Mutational analysis of a minibinder designed against CbpM

The target was the putative chaperone-modulator protein CbpM from Legionella geestiana.

Target sequence: MKDEQNTLTGEQYFSLTLTEVCGSFGVTNSVILEMVEEGIVNAGTGQASEWVFDAIAITRIRTALHLHRDLGVNWAGAALALELLEELRIMRRQMSNPG

Starting binder sequence: SKKRKFLQFLAELRREFRNILRMLRRLFLRELEEEGDEKEEEKEEELEELLEQIEKNFEQKIEKLAKAFGGGFDEDEEEEKERRSRRRRHH

Predicted starting complex, target first:
């Protein structure tokens, strides 16, 4: 059984470096740097060579790329769309546990 | 095509938001009834104010997101002008 690179059972235990993210998504470093600048993902402190991206960050990058490439949204708009999607997710969670 | 997909995305966001807001209102109102009614009316008013604020914030962000598409409405304006020209000839 062949595993999918980004669809493995890797949940919050999986991290990628900047180079691995770029290779996985077929993008340049400058695209990821712009996403960090716009607040789409947090890269932490230090040099870009030391950045790691967990499963949550990878999901946000994937969604931002979809918004940008397929829906024509600029990176600032992608950041806003991600904010809206997160608000919906929080509201759903409150429906399950309103206290 | 991208514009259509984007507008569809906005419509889905609004639809999902409205559904969630409606369900949250029902859930909270049921919870208030179970807790007793000494201050139920005051808590219901607070709930409605909270939901209204959430709705205003969401709609403001949706409007900002629509503008972030970068003036995609120019194509729609051209189509509307073209339709007006056709309607004039139709009488």
């Amino acid at each position: 059984m062949k595993d999918e690179q980004n669809t493995l059972t890797g949940e919050q235990y999986f991290s990628l470096t900047l180079t691995e993210v770029c290779g996985s998504f077929g993008v340049t470093n400058s695209v990821i740097l712009e996403m960090v600048e716009e607040g789409i993902v947090n890269a932490g402190t230090g040099q870009a060579s030391e950045w790691v991206f967990d499963a949550i960050a990878i999901t946000r990058i994937r969604t931002a790329l979809h918004l940008h490439r397929d829906l024509g949204v600029n990176w600032a708009g992608a950041a806003l769309a991600l904010e809206l999607l997160e608000e919906l997710r929080i509201m759903r969670r409150q429906m399950s546990n309103p206290g | 095509s991208k514009k259509r997909k984007f507008l569809q995305f906005l419509a889905e966001l609004r639809r999902e938001f409205r559904n969630i807001l409606r369900m949250l209102r029902r859930l909270f109102l049921r919870e208030l009834e179970e807790e007793g009614d000494e201050k139920e009316e005051e808590k219901e008013e607070e709930l409605e104010e909270l939901l209204e604020q959430i709705e205003k914030n969401f709609e403001q962000k949706i409007e900002k997101l629509a503008k972030a598409f970068g003036g995609g409405f120019d194509e729609d304006e051209e189509e509307e002008k073209e339709r007006r020209s056709r309607r004039r000839r139709h009488h």

All structures and binding outcomes described here are predictions, with no experimental measurement behind them.

The first step introduced Ile20Glu/Lys61Ser, and the predicted hold on the target was looser than that of the starting design, which served as the reference. The variant could not be placed reliably. Ile20, in binder helix 1, had lain against target Leu88, Met91, Arg92 and Met95, while Lys61, in helix 2, had formed salt bridges with target Glu83 and Glu87. Adding charge to a largely nonpolar patch and removing those bridges were both plausible costs.

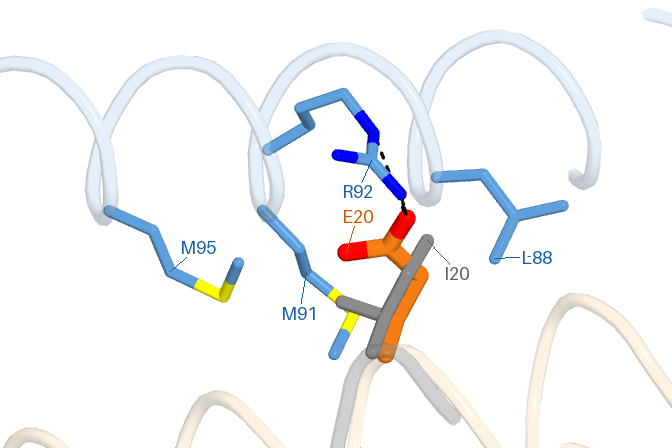
Ile20Glu beside target Leu88, Met91, Arg92 and Met95, with the old side chain gray, the new one orange and target residues blue. In every panel, a dashed line is a polar contact in that particular model; only those that persist from model to model count as bonds in the text.

With Glu16Phe, the modelled grip loosened, and no dependable pose emerged. Glu16, in helix 1, had touched target Leu88 and formed a salt bridge with Arg92. Phenylalanine could supply nonpolar surface but no counter-charge, suggesting that the ion pair mattered.

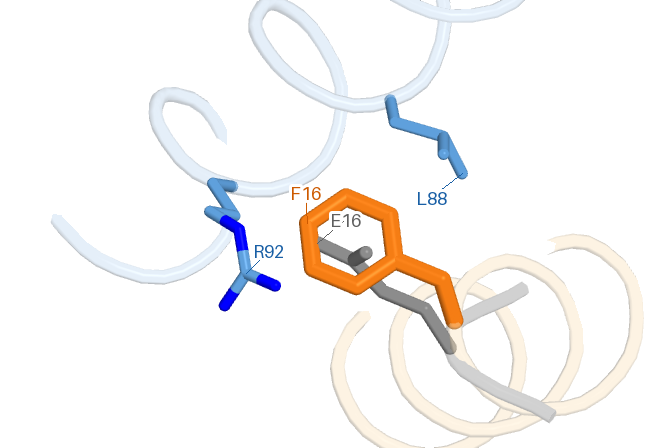
Glu16Phe near target Leu88 and Arg92, overlaid on the earlier pose.

The helix 1 mutations Lys2Ser/Leu13Phe/Leu27Ile/Phe28Leu reduced predicted affinity and left the binding mode uncertain. Lys2 had hydrogen-bonded to the backbone of target Arg69, Leu13 had met Leu85, and Leu27 had met Met95 and Pro98; Phe28 had no consistent target contact. A ring at position 13 may have crowded the interface, although its effect was not isolated.

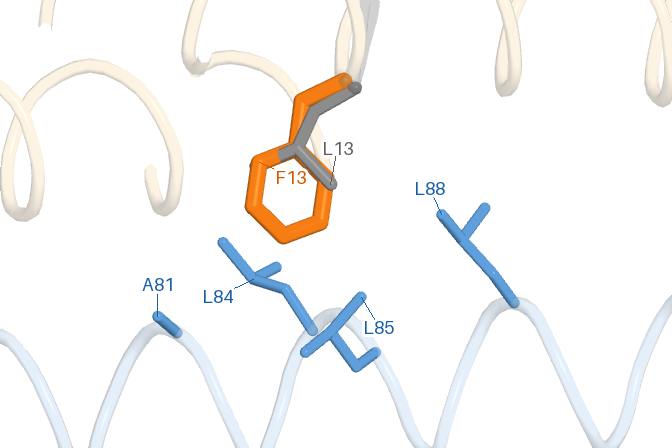
Leu13Phe with target Ala81, Leu84, Leu85 and Leu88.

Phe9Met/Lys61Phe/Lys64Ile/Phe69Asp was expected to weaken the complex, for which no reliable arrangement was found. Phe9, in helix 1, had covered target Leu67, Leu71 and Ala81, and the binder's loop residue Phe69 had rested on target Leu71 and Gly72. Both lysines had lain along target Leu80. Their hydrophobic replacements might have suited that leucine, but the variant gave up two aromatic rings and the charge needed for the Lys61 salt bridges.

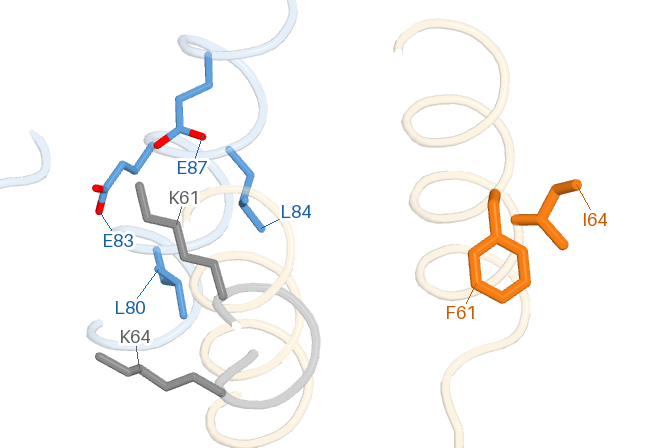
Lys61Phe and Lys64Ile near target Leu80, Glu83, Leu84 and Glu87, overlaid on the earlier pose.

Ile62Lys yielded a binder predicted to be looser, with no well-defined position on the target. Ile62, in helix 2, had contacted target Leu84. A leucine offers nothing to compensate an ammonium group, so the charge probably disturbed the packing there.

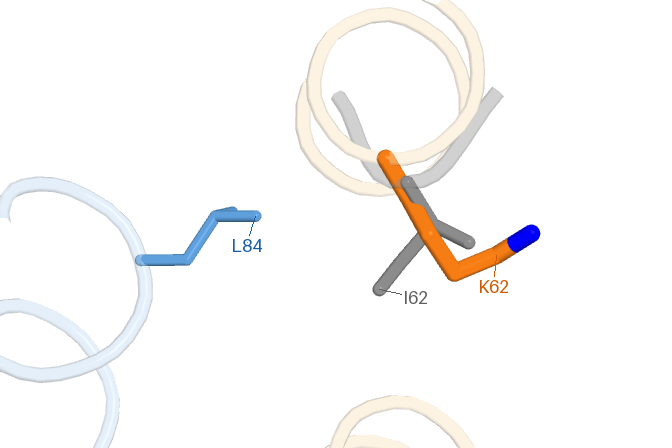
Ile62Lys beside target Leu84.

With Phe9Ala in place, the binder was predicted to bind less well, and its pose was unresolved. A methyl group could hardly span target Leu67, Leu71 and Ala81 as the ring had done. Because this mutation stood alone, it pointed directly to a need for bulk at position 9.

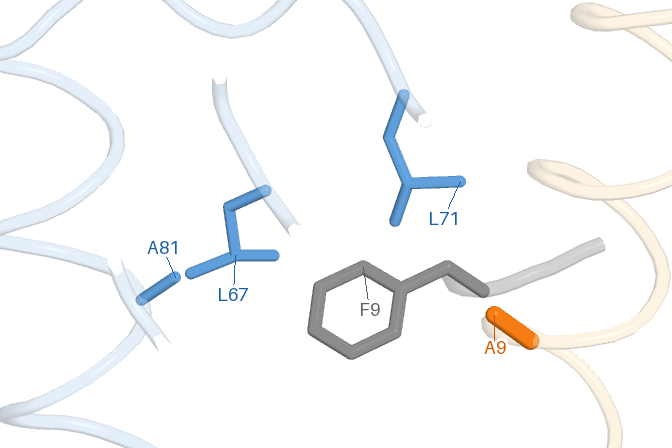
Phe9Ala near target Leu67, Leu71 and Ala81, overlaid on the earlier pose.

The seventh step combined Lys2Arg/Leu13Asp/Glu16Leu/Phe69Arg, and the computed hold was looser than the reference's, with no trustworthy pose. Arginine kept the charge at position 2. However, Asp13 and Arg69 of the binder put charges where hydrophobic residues had met target Leu85 and Leu71, and Leu16 could not pair with target Arg92. Any of these might have contributed.

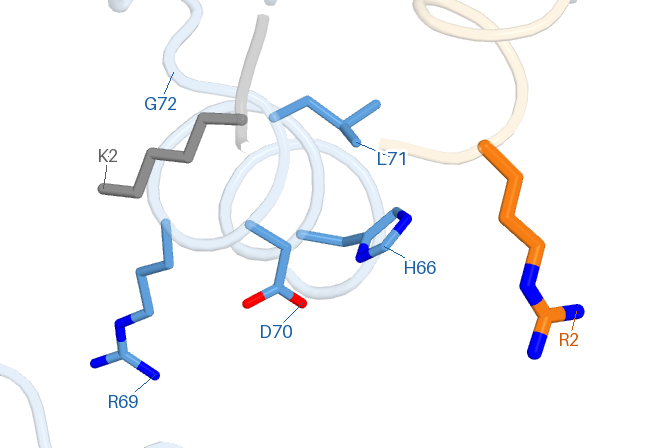
Lys2Arg near target His66, Arg69, Asp70, Leu71 and Gly72, overlaid on the earlier pose.

For Leu13Lys, the predicted grip loosened and the placement remained doubtful. Leu13 had made a nonpolar contact with target Leu85, which a charged side chain would serve poorly. Together with the variants containing phenylalanine or aspartate here, this was consistent with a preference for a medium-sized aliphatic residue.

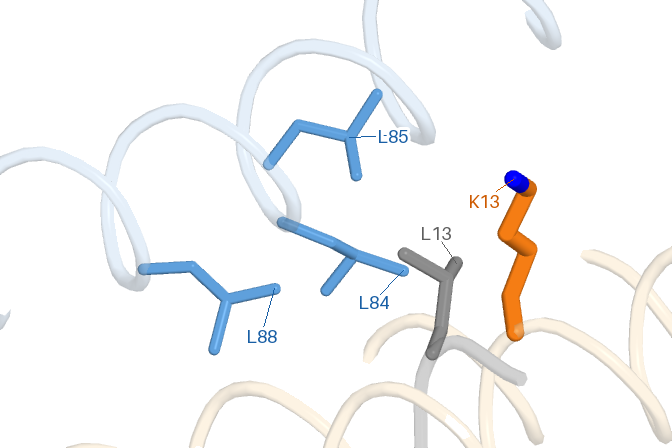
Leu13Lys with target Leu84, Leu85 and Leu88.

Lys2Gln/Lys5Arg/Leu27Met/Ser85Gly enhanced predicted affinity, and this variant became the reference. Gln2 kept the hydrogen bond to the backbone of target Arg69 and added contacts with Leu71 and Gly72. Arg5 exchanged the lysine's contact with target Leu71 for a hydrogen bond to the Asp70 backbone. Met27 lacked the leucine's contacts, Leu24 lost touch with target Met91, and binder position 85, in helix 3, remained unengaged. A better fit at the start of helix 1 was a reasonable explanation, although no single mutation could be credited.

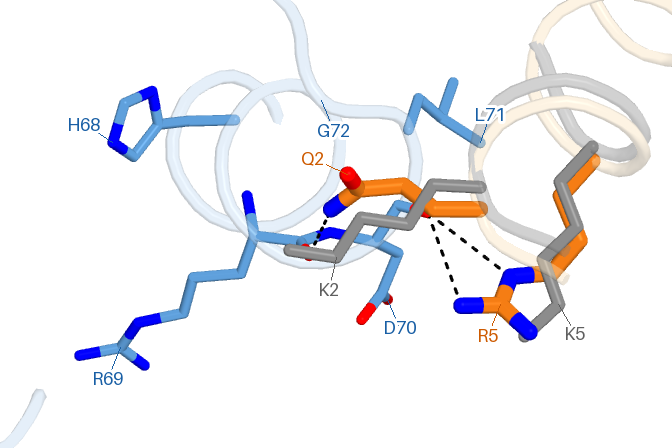
Lys2Gln and Lys5Arg beside target His68, Arg69, Asp70, Leu71 and Gly72.

Gly70Glu, in the binder loop after helix 2, was expected to strengthen the complex and was carried forward. The glycine had only grazed target Gly72. Glu70 formed a backbone-to-backbone hydrogen bond with that residue and lay against target Asn74, while binder Ala68 gained its own backbone bond to Asn74. Since both bonds involved the main chain, the benefit may have come more from loop conformation than from charge.

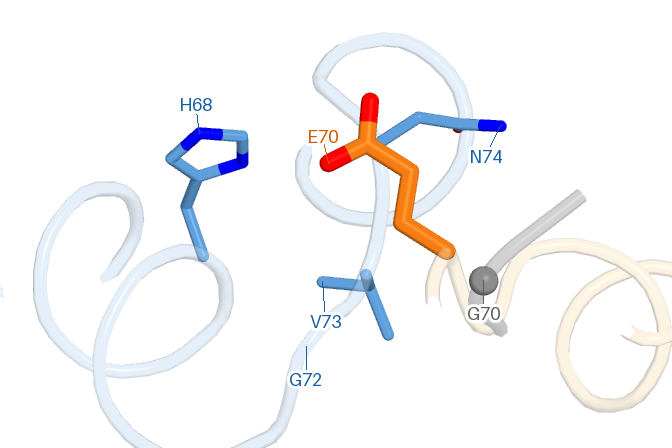
Gly70Glu with target His68, Gly72, Val73 and Asn74.

Phe6Tyr/Leu65Lys yielded a much looser binder in the prediction, and no credible pose was obtained. Phe6, in helix 1, had contacted target Leu71 and Val73, and Leu65, in helix 2, had sat over Gly77, Leu80 and Ala81. The small target residues Gly77 and Ala81 let a helix approach closely, probably leaving a lysine little access to water. The tyrosine hydroxyl may have added to the penalty.

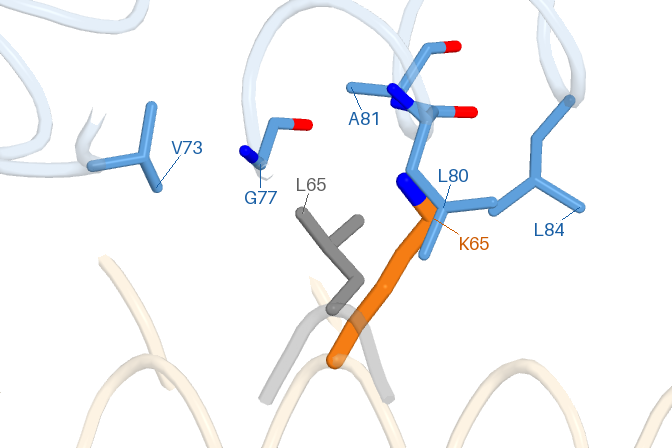
Leu65Lys near target Val73, Gly77, Leu80, Ala81 and Leu84, overlaid on the earlier pose.

With Leu21Glu/Ala68Leu in place, the binder was predicted to bind far worse. At the end of helix 2, Leu68 contacted target Ala76 and Gly77 but lacked the alanine's backbone bond to Asn74. Glu16 gained a contact with target Leu88, and Leu13 lost its contact with Leu85. Neither residue at position 21, in helix 1, steadily touched the target. The bulkier Leu68 may have displaced the adjoining loop, or Glu21 may have unsettled the binder's own core.

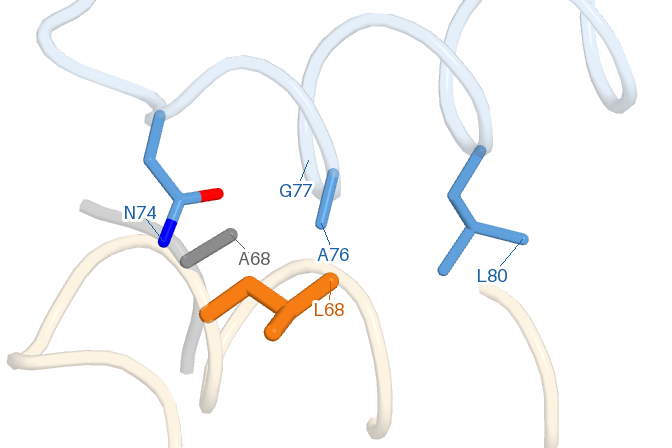
Ala68Leu beside target Asn74, Ala76, Gly77 and Leu80.

Judged against the reference, the Ile20Leu variant had a firmer predicted hold, and it took over that role. Leu20 retained target Leu88 and Met91 and reached Arg92 in place of Met95. In addition, binder Glu16 met target Leu88, and Leu21 and Leu24 met Met91. Leucine keeps the hydrophobic character while moving the branch away from the backbone, which may have let this part of helix 1 settle more closely.

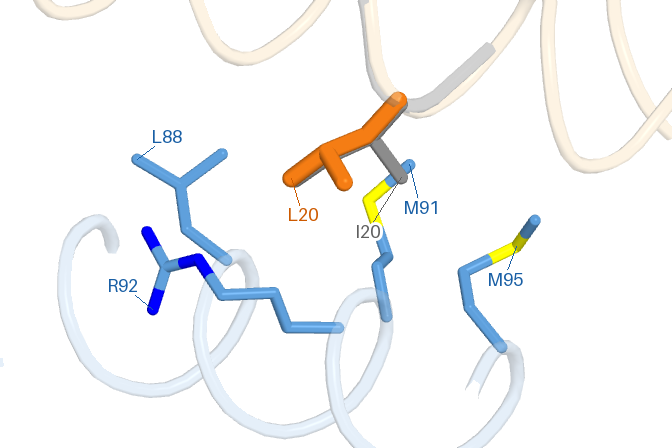
Ile20Leu with target Leu88, Met91, Arg92 and Met95.

With Phe9Leu/Leu21Trp/Lys64Gly/Ala68Asp, the modelled grip loosened greatly, and the complex lacked a dependable structure. Phe9 had by then spanned target Leu67, Leu71, Ala81 and Leu85, an area leucine would struggle to cover. Trp21 added bulk where leucine had met target Met91, Gly64 removed the side chain that had touched Leu80, and Asp68 brought charge close to the target's Gly72–Asn74 loop. Their contributions could not be separated.

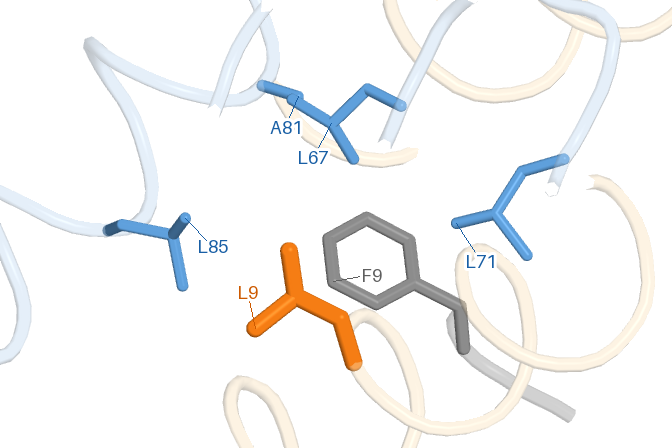
Phe9Leu near target Leu67, Leu71, Ala81 and Leu85, overlaid on the earlier pose.

The Lys39Asn mutation was roughly neutral for predicted affinity and was not retained. Neither side chain at this binder loop position made a lasting target contact, which would explain why removing the charge mattered little.

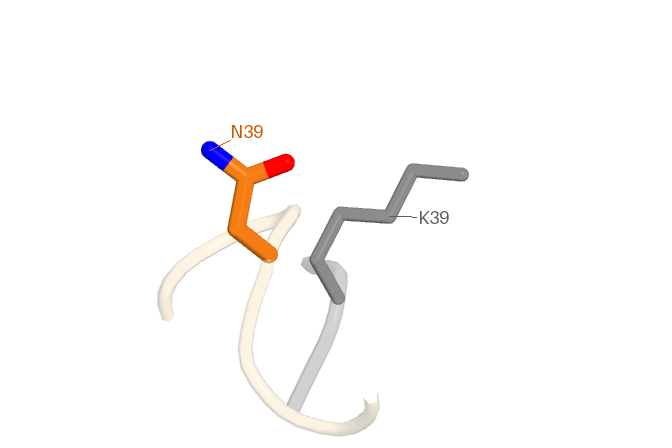
Lys39Asn, with the old binder overlaid on the new pose and no target residue close enough to draw.

Glu16Gln/Met23Ser, both in helix 1, was expected to weaken the complex substantially. Gln16 still touched target Leu88, but the salt bridge to Arg92 became a hydrogen bond. Ser23 still reached target Met95, with a much smaller side chain. Leu24 and Phe58 also lost their respective contacts with target Met91 and Leu88. The result agreed with a need for negative charge at position 16, although the loss of methionine could also have been responsible.

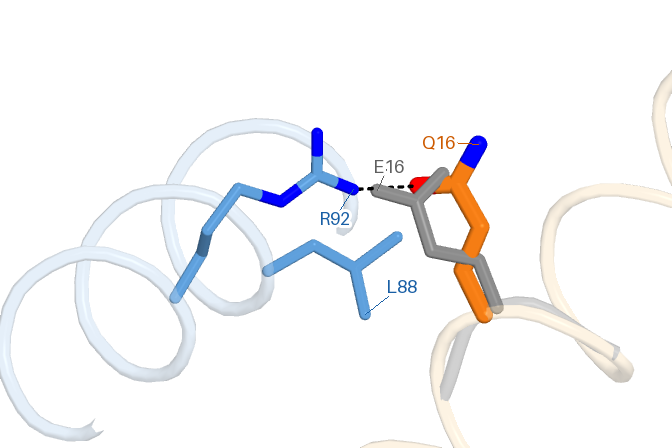
Glu16Gln beside target Leu88 and Arg92.

Leu24Ala/Ala68Ser yielded a binder predicted to be tighter, which became the reference. Ser68 formed a backbone hydrogen bond with target Asn74, whereas Ala68 in the preceding reference had only brushed that loop. Ala24 kept target Met95 but released Met91, and the contacts of Leu21 with Met91, Phe58 with Leu88 and Ile62 with Leu84 also disappeared. The recovered bond may have outweighed these losses, but the contacts alone did not clearly explain the gain.

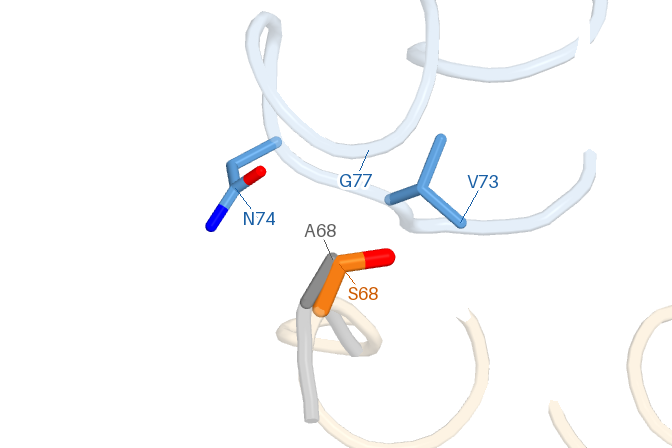
Ala68Ser with target Val73, Asn74 and Gly77.

With Arg84Ala in place, the binder was predicted to bind about as well as the reference, which was kept. This helix 3 position had no persistent target contact before or after the mutation, so there was apparently little to lose.

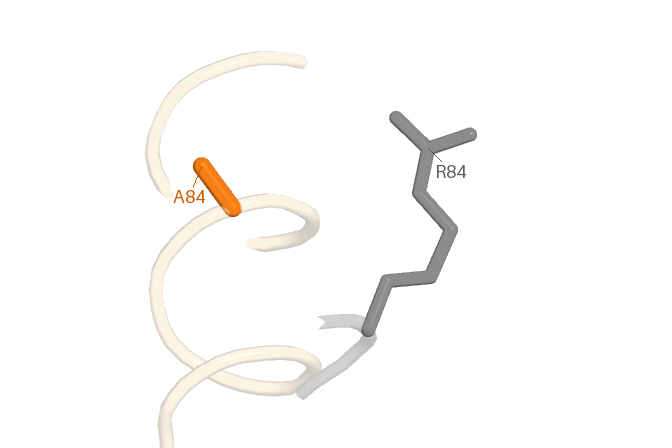
Arg84Ala, with the old binder overlaid on the new pose and no target residue within drawing range.

For Phe17Tyr/Phe58Ser/Leu65Asp/Lys81Leu, the computed hold was far looser than the reference's, and no reliable pose was found. Phe17, in helix 1, had contacted target Leu88 and Met91, Phe58, in helix 2, had met Leu84, and Leu65 had covered Gly77, Leu80 and Ala81. Making all three more polar probably disrupted the hydrophobic center of the interface. Binder Lys81, in helix 3, had not engaged the target.

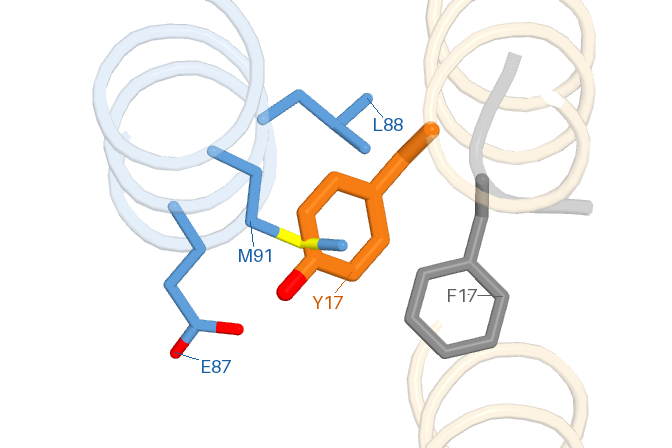
Phe17Tyr near target Glu87, Leu88 and Met91, overlaid on the earlier pose.

The best design overall was therefore the one obtained in the seventeenth step, carrying Lys2Gln/Lys5Arg/Ile20Leu/Leu24Ala/Leu27Met/Ala68Ser/Gly70Glu/Ser85Gly. It was predicted to bind far better than the starting design, and its interface was modelled with confidence.

Final binder sequence: SQKRRFLQFLAELRREFRNLLRMARRMFLRELEEEGDEKEEEKEEELEELLEQIEKNFEQKIEKLAKSFEGGFDEDEEEEKERRGRRRRHH

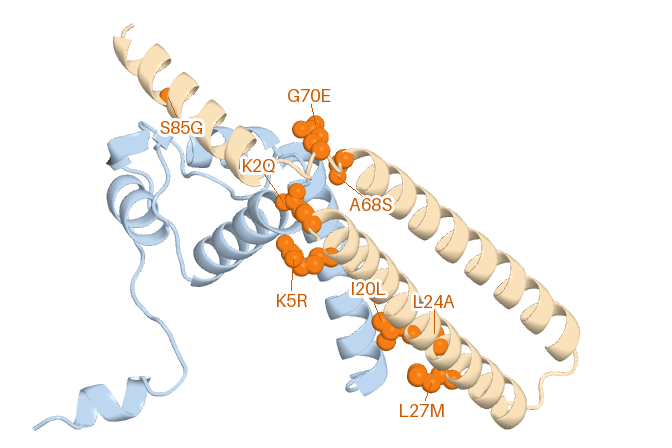
The final complex, with the target pale blue, the binder pale orange and side chains that differ from the start shown as orange spheres.

Taken together, the predictions favored a hydrophobic face built from binder helices 1 and 2. Phe6 and Phe9, aided by the loop residue Phe69, covered the region around target Leu71; Phe17 and Leu20 covered Leu88 and Met91; and Phe58 and Leu65 met Leu84 and the surface formed by Gly77, Leu80 and Ala81. Single mutations supported a large ring at position 9 and leucine over isoleucine at position 20. They also argued against lysine at positions 13 and 62, even though neither position steadily contacted the target in the final model.

Around this face, the predictions favored an acid at binder position 16 for target Arg92 and, on less direct evidence, a lysine at 61 for Glu83 and Glu87. The target segment from Arg69 to Asn74 was best met by hydrogen bonds, largely to its backbone, from binder Gln2, a small residue such as Ser68, Glu70 and Gly71. The changes to avoid were adding charge or polarity to the hydrophobic face, shrinking its aromatic residues, removing the salt bridges and, more tentatively, placing a bulky or charged residue at position 68. Binder positions 39 and 84, away from the interface, tolerated the mutations tried but offered no predicted gain.